# A Nanobody Against General Stress Protein 13

Target, general stress protein 13 from Bacillales: MSEYKVGDVVTGKVTGIQAYGAFVALDEHTQGLVHISEITHGFVKDIHDFLELEQEVKVRILDIDSEANKISLSIRATEENNHTTSKRNQHAMMEKKIMVSIH

Starting nanobody, numbered sequentially: QVQLQESGGGLVQAGGSLRLSCVASGRSISDDYNVWFRQAPGKERKFVAAIEGGETDYAESVKGRFTISRDNAKNTVHLQMNSLKPEDTAVYYCHSFDDKYRDQYWGKGTQVTVSS

Structure prediction before any mutation:
């Protein structure tokens, strides 16, 4: 298995969808969760508007808890302006546009 | 131990109102991504409303009728439900997502039944 690190950006495949988030396989043995708060910078009212089973998605690893076997992932953190911490309104509009094009 | 406890559900006539509360204990939820979901019998759990910071959003089917709010001093999230319809009948679940530790918390749900 590769050693994944927080901050890594990898391509994974959606293997499960729930109202609260999506399970994404990073490889044959490694899976993480993208919570609905990490799909886009806006609210996710219906996850099926954004994701479907077997979809390939680019994700950033936010946290790895080896004892709990949990990996937290983010789609929105793979957008070009995701390194800013600003809550400016123009970012929300640009992030929606960028999110659509990344898929 | 972190717990979310919903209250305020019950039986109400169509057109009526209910106010749901979700009291958190064991940690503060003021910085969390808080969501109400609902699940009707035999259906998938569905998004109802969310609040994060000062921003809110709603499922289209409840917009204008439901209001989510948070009282940080009481560590409580509310869902004010007005103009209730039979299709609002469901178990309502409080959900809190901890952005700092990436943990999810769920209440056990509260039943809302709207009679015609």
């Amino acid at each position: 298995m590769s050693e994944y690190k927080v901050g890594d950006v990898v391509t994974g495949k959606v293997t499960g969808i729930q109202a609260y988030g999506a399970f994404v396989a990073l490889d044959e043995h490694t899976q993480g969760l993208v919570h609905i708060s990490e799909i886009t910078h806006g609210f996710v009212k219906d996850i099926h508007d954004f994701l479907e089973l077997e979809q390939e998605v680019k994700v950033r690893i936010l946290d790895i808890d080896s004892e709990a076997n949990k990996i937290s992932l983010s789609i929105r953190a793979t957008e070009e302006n995701n390194h800013t911490t600003s809550k400016r309104n123009q970012h929300a509009m640009m992030e929606k546009k960028i999110m659509v094009s990344i898929h | 131990q972190v717990q979310l406890q919903e209250s305020g559900g019950g039986l109400v006539q169509a057109g009526g109102s209910l106010r749901l509360s979700c009291v958190a204990s064991g940690r503060s939820i003021s910085d969390d991504y808080n969501v109400w979901f609902r699940q009707a019998p035999g259906k998938e759990r569905k998004f109802v409303a969310a609040i994060e910071g000062g921003e809110t959003d709603y499922a289209e089917s409840v917009k204008g009728r439901f209001t989510i709010s948070r009282d940080n001093a009481k560590n409580t999230v509310h869902l004010q439900m007005n103009s209730l319809k039979p299709e609002d009948t469901a178990v309502y679940y409080c959900h809190s997502f901890d952005d700092k530790y990436r943990d999810q918390y769920w209440g056990k749900g509260t039943q809302v039944t709207v009679s015609s």

All structures and binding outcomes described here were predicted from computed models of the complex, not measured.

## 1. R102H

The binder's Arg102, in CDR3, formed a salt bridge with target Glu38 and touched Ser72. R102H increased predicted affinity, and this variant became the template, the design on which further mutations were made. Histidine lay against target Leu62, Asp63 and Ser72, suggesting that a compact ring fitting this patch outweighed the salt bridge.

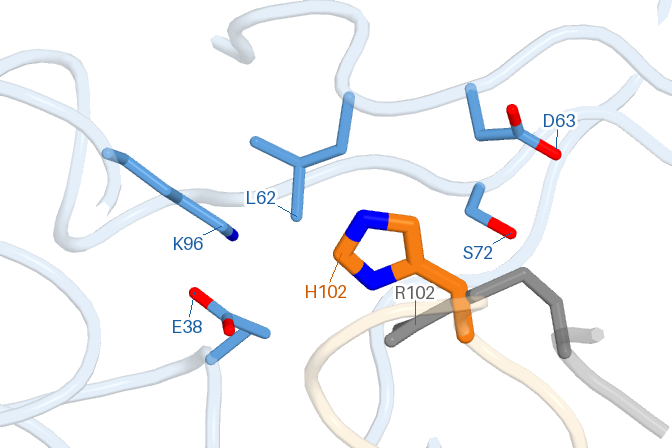
R102H, with the old side chain gray, the new one orange, and target residues including Glu38, Leu62, Asp63 and Ser72 blue. Each close-up shows one of several predicted models, with close polar atoms joined by dashes; the description keeps to bonds found in a majority of the models.

## 2. D57N

Asp57 in CDR2 touched target Phe43 and Lys45. D57N pushed predicted binding sharply downward. Asparagine kept only the Phe43 contact, probably because the neutral amide lacked the carboxylate's attraction to lysine.

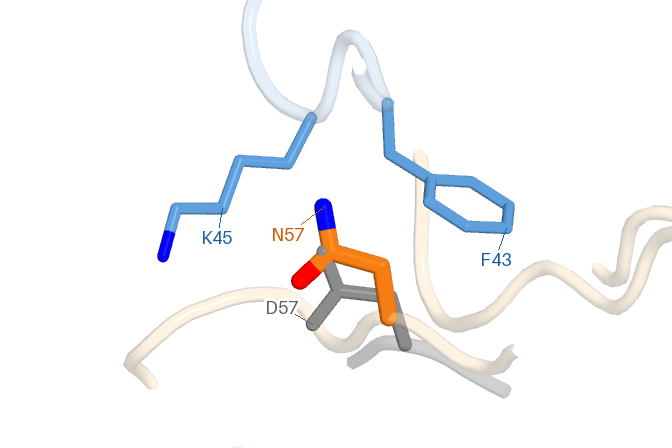
D57N beside target Phe43 and Lys45.

## 3. K100R and H102R

In CDR3, Lys100 had no lasting target contact, while His102 met target Leu62, Asp63 and Ser72. The K100R/H102R variant registered a large fall in predicted affinity. Arg100 remained unengaged, and Arg102 regained the Glu38 salt bridge but lost Asp63. This fitted a preference for histidine, although K100R may have contributed.

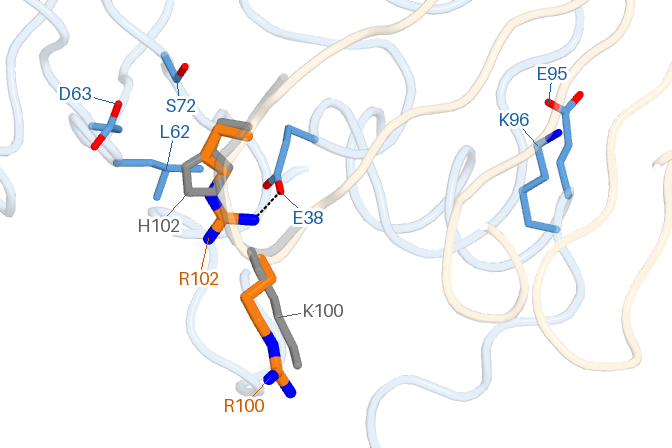
H102R and K100R with target Glu38, Leu62, Asp63 and Ser72.

## 4. A50L

Ala50 in CDR2 rested against Phe43 in a target loop. With A50L in place, predicted binding was far weaker than the template's. The variant could not be placed reliably, perhaps because leucine crowded the space needed by the phenyl ring.

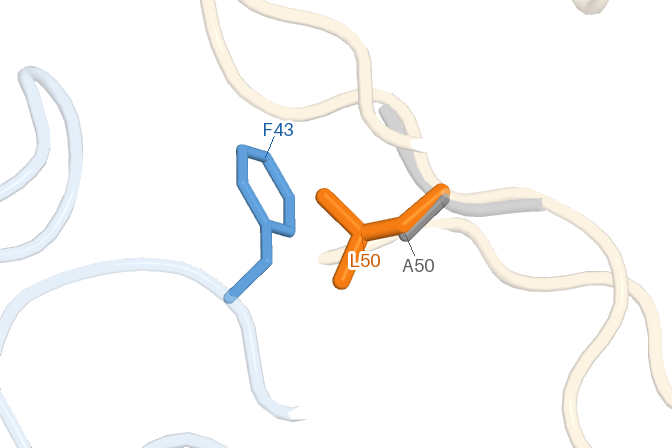
A50L superimposed on the template's pose, beside target Phe43.

## 5. Y33T and H102K

Tyr33 in CDR1 touched target Ile36, Ser37, Phe43 and Arg88, while the binder's His102 covered the Leu62 patch. After Y33T and H102K, the interface was predicted to be much less stable. No dependable binding geometry emerged, and the loss of either ring could have been responsible.

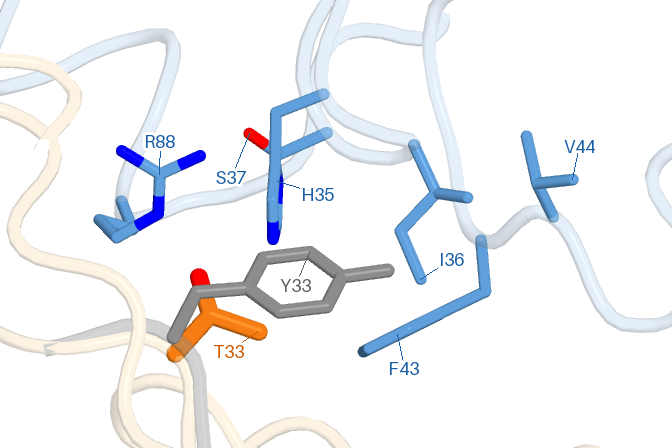
Y33T superimposed on the template's pose, near target Ile36, Ser37, Phe43 and Arg88.

## 6. E52D and H102L

Glu52 in CDR2 touched target Phe43 and formed a salt bridge with Arg88, while His102 in CDR3 met the Leu62 patch. E52D with H102L greatly decreased predicted affinity. The binder shifted, leaving Asp52 without a regular partner and Leu102 against target His35. Either mutation might have loosened the original arrangement.

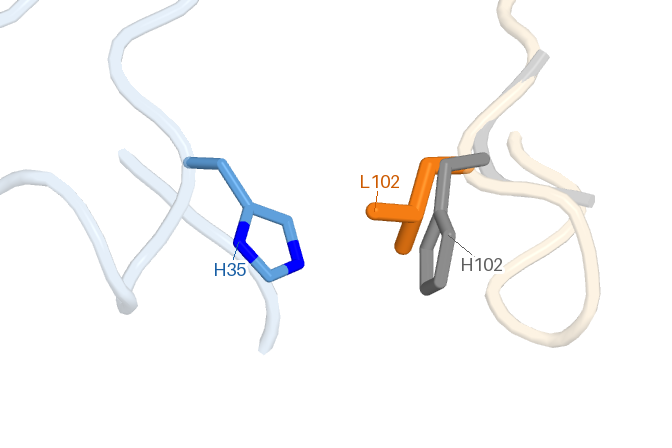
H102L near target His35, with the template superimposed on the new pose.

## 7. Y58R and F97Y

Tyr58 in CDR2 grazed target Lys45, and Phe97 in CDR3 lay against target His35 and Ser37. Together, Y58R and F97Y moved predicted binding upward, and both entered the template. Arg58 still only brushed Lys45, whereas Tyr97 kept the ring contacts and added a hydrogen bond to target Glu38. The new hydroxyl offered a plausible explanation, though its effect was not isolated.

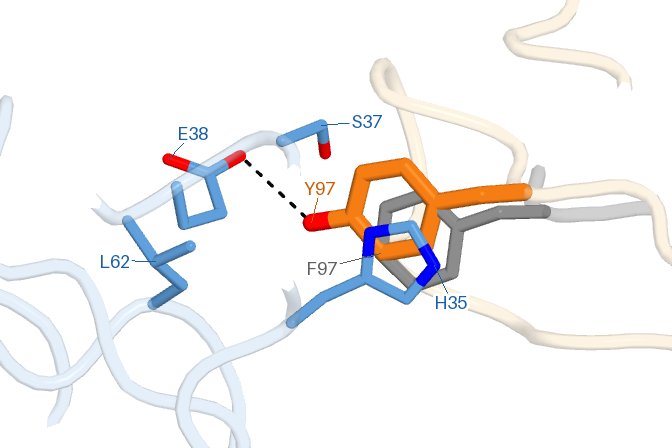
F97Y with target His35, Ser37, Glu38 and Leu62.

## 8. A50G and H102Y

The binder's Ala50 touched target Phe43, and its His102 touched Leu62 and Asp63. For A50G with H102Y, the prediction was a steep drop in affinity. In a different pose, Gly50 lost its contact and Tyr102 merely skimmed target His35. Removing a supporting methyl group, enlarging the ring, or both may have spoiled the fit.

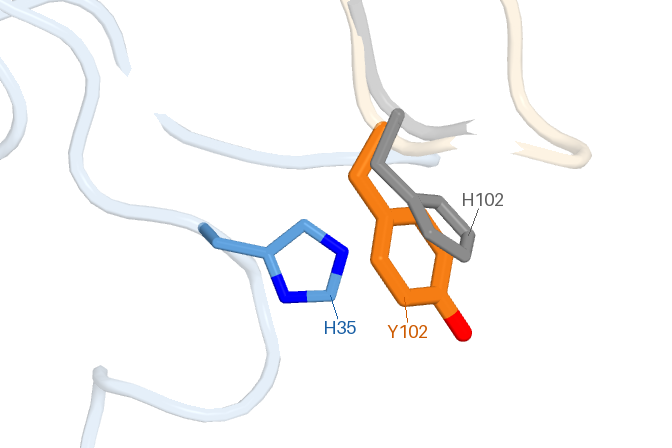
H102Y near target His35, with the template superimposed on the new pose.

## 9. Y33H and I51D

The binder's Tyr33 contacted target His35, Ile36, Ser37 and Phe43, while Ile51 in CDR2 scarcely reached Phe43. With Y33H and I51D, modelled binding was far weaker. The binder moved: His33 met target Tyr20, Asp51 had no consistent partner, and its Glu55 left Phe43. Both mutations reduced hydrophobic surface, which may have undermined the hold on that loop.

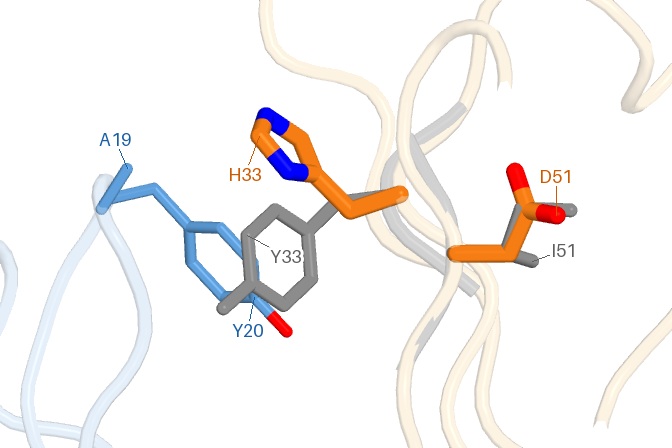
Y33H and I51D with target Ala19 and Tyr20, the template superimposed on the new pose.

## 10. E52D and Y101T

The binder's Glu52 touched target Phe43, while Tyr101 in CDR3 made no sustained contact. After E52D and Y101T, the interface was predicted to be more stable, and both mutations joined the template. Asp52 preserved the charge and the Phe43 contact, and Thr101 just reached target Asp63. These contacts did not explain the gain, but Asp52's presence here cast more suspicion on H102L in variant 6.

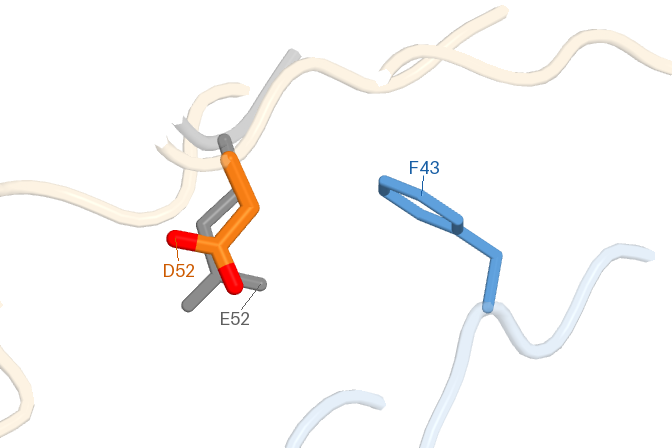
E52D beside target Phe43.

## 11. I51F and Y97Q

The binder's Ile51 grazed target Phe43, and its Tyr97 engaged His35, Ser37 and Glu38. I51F with Y97Q decreased computed affinity severely, leaving the binding geometry uncertain. Glutamine could offer hydrogen bonds but no aromatic face, one possible cause alongside the added bulk at position 51.

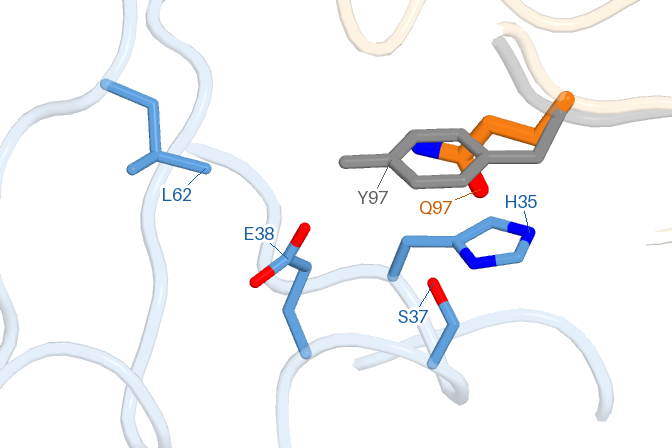
Y97Q superimposed on the template's pose, near target His35, Ser37 and Glu38.

## 12. Y97R

The binder's Tyr97 lay against target His35 and Ser37 and hydrogen-bonded to Glu38. Y97R left predicted binding about where it was, and the template kept tyrosine. Arginine touched His35, hydrogen-bonded to Ser37 and formed a salt bridge with Glu38. Repulsion may have offset these interactions, since Arg97 approached target Arg76 and the binder's Asp99 came near Glu38.

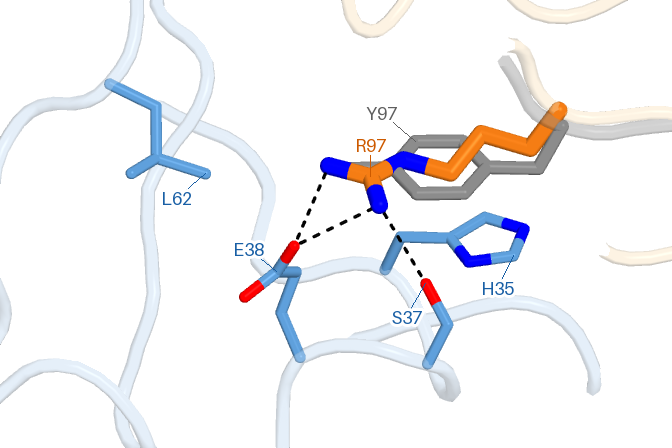
Y97R with target His35, Ser37 and Glu38.

## 13. T56Y and Q104I

Thr56 in CDR2 lightly touched target Phe43, and Gln104 in CDR3 rested on target His35. The T56Y/Q104I variant registered a large loss of predicted affinity. With no trustworthy pose, the effect of a bulkier residue near Phe43 could not be separated from that of a branched, nonpolar one near His35.

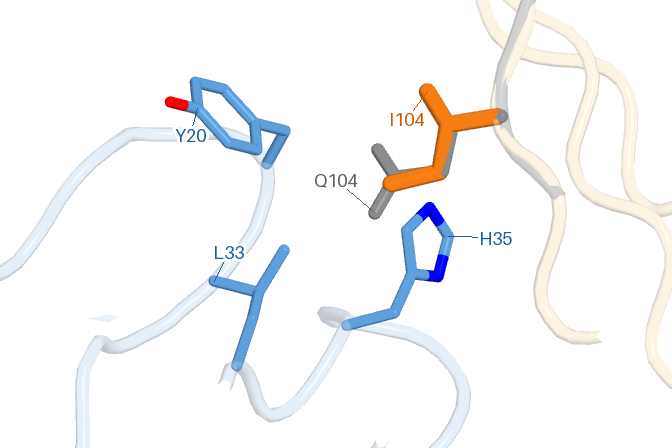
Q104I superimposed on the template's pose, near target Tyr20, Leu33 and His35.

## 14. D52I and Y97L

The binder's Asp52 bordered target Phe43, and its Tyr97 met His35, Ser37 and Glu38. With D52I and Y97L in place, binding was expected to be far weaker. The model gave no clear placement. Neither new side chain could form hydrogen bonds, and leucine seemed poorly suited to the polar surface that tyrosine had covered.

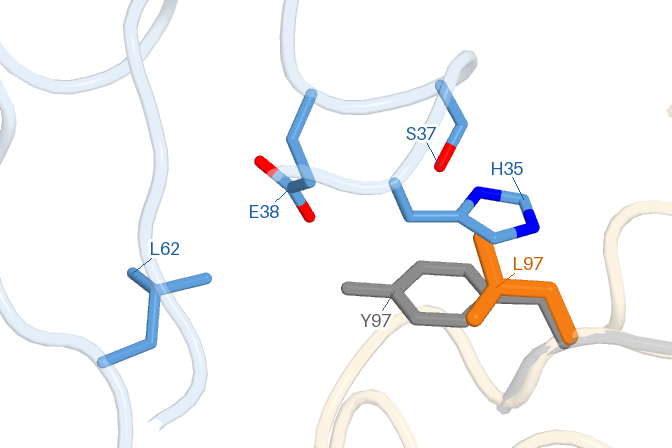
Y97L superimposed on the template's pose, near target His35, Ser37 and Glu38.

## 15. Y33V

The binder's Tyr33 spanned the target's helical Ile36 and Ser37 and its loop residue Phe43. After Y33V, the modelled interface was much less stable. Valine retained only a glancing contact with Ser37, apparently being too short to bridge helix and loop. A salt bridge gained between binder Asp57 and target Lys45 did not compensate.

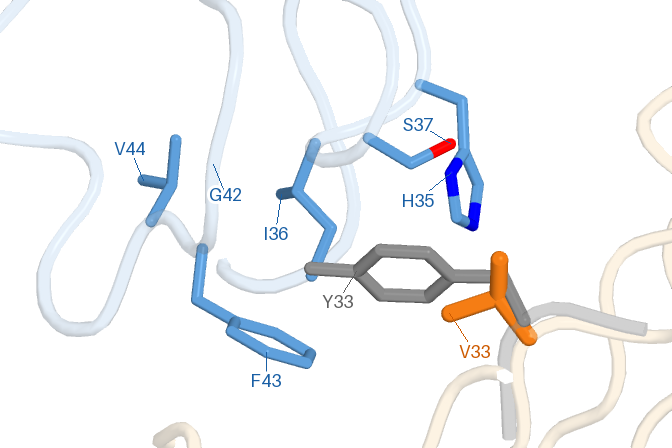
Y33V with target Ile36, Ser37 and Phe43.

## 16. E55R and K100G

Glu55 in CDR2 lay against target Phe43, while the binder's Lys100 had no regular target partner. E55R with K100G greatly decreased predicted affinity. The pose shifted, neither new residue held a contact, and His102 lost target Ser72. Charge reversal in CDR2 or extra flexibility in CDR3 could have been responsible.

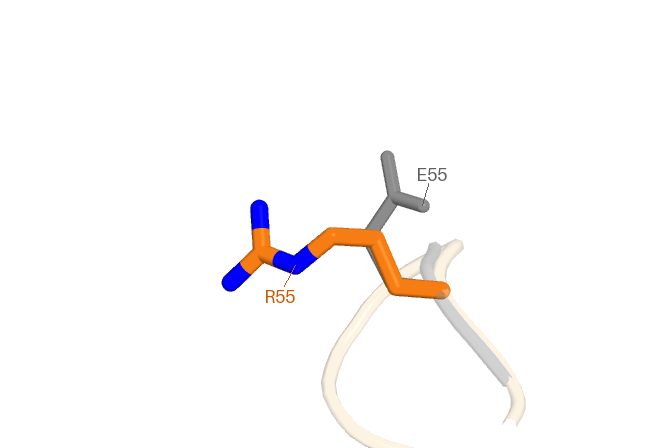
E55R, with the template superimposed on the new pose and no target residue near enough to show.

## 17. D52R and Y97F

The binder's Asp52 touched target Phe43, and its Tyr97 hydrogen-bonded to Glu38. D52R and Y97F pushed predicted binding downward. Arg52 kept Phe43 but approached the like charge of target Arg76, while Phe97 kept His35 and Ser37 but lost Glu38. Repulsion and the missing hydroxyl were both plausible costs.

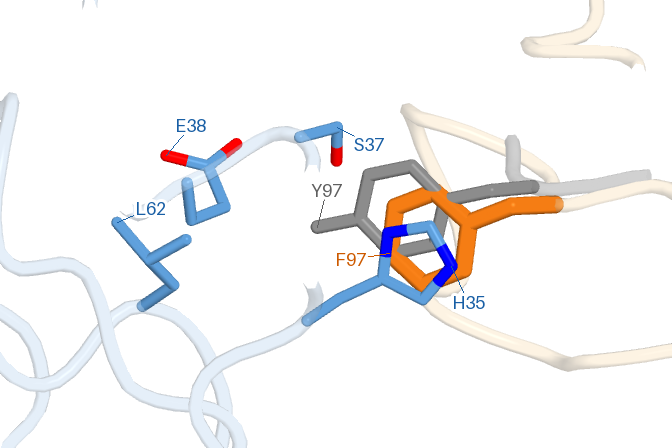
Y97F with target His35, Ser37 and Glu38.

## What the predictions favored

The best design was variant 10, carrying E52D, Y58R, F97Y, Y101T and R102H. Its interface was modelled with confidence, and its predicted binding was far better than the starting nanobody's.

Final sequence: QVQLQESGGGLVQAGGSLRLSCVASGRSISDDYNVWFRQAPGKERKFVAAIDGGETDRAESVKGRFTISRDNAKNTVHLQMNSLKPEDTAVYYCHSYDDKTHDQYWGKGTQVTVSS

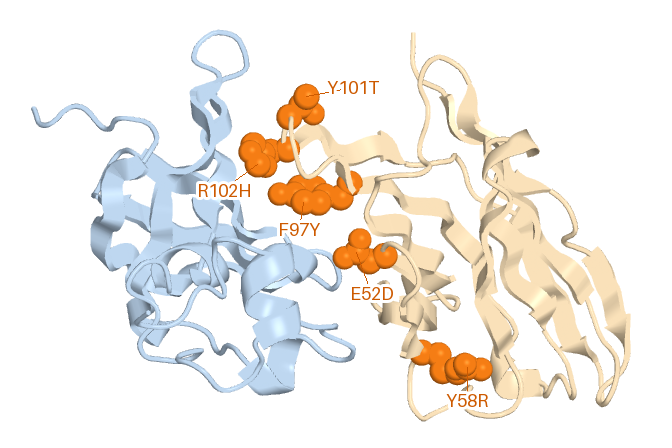
The final complex, with the target pale blue, the binder pale orange and the mutated side chains as orange spheres.

Around target Phe43, the predictions favored a large aromatic Tyr33, a small Ala50, and acidic side chains at binder positions 52, 55 and 57, the last also meeting target Lys45. Single mutations supported the choices at 33, 50 and 57, whereas evidence at 52 and 55 came only from pairs.

At target His35, Ser37 and Glu38, they favored a residue at binder position 97 that could both pack and donate a hydrogen bond: tyrosine or, about equally, arginine. Histidine at 102 best suited target Leu62, Asp63 and Ser72. The binder's His95 and Gln104 also held His35, while framework Phe37 and Trp106 met target Tyr20, and framework Phe47 and Glu60 met Lys45, though none of these was varied alone.

The predictions argued against shrinking the binder's Tyr33, enlarging Ala50 or neutralizing Asp57 and, less conclusively, against positive charge at 52 or 55 and purely nonpolar side chains at 97.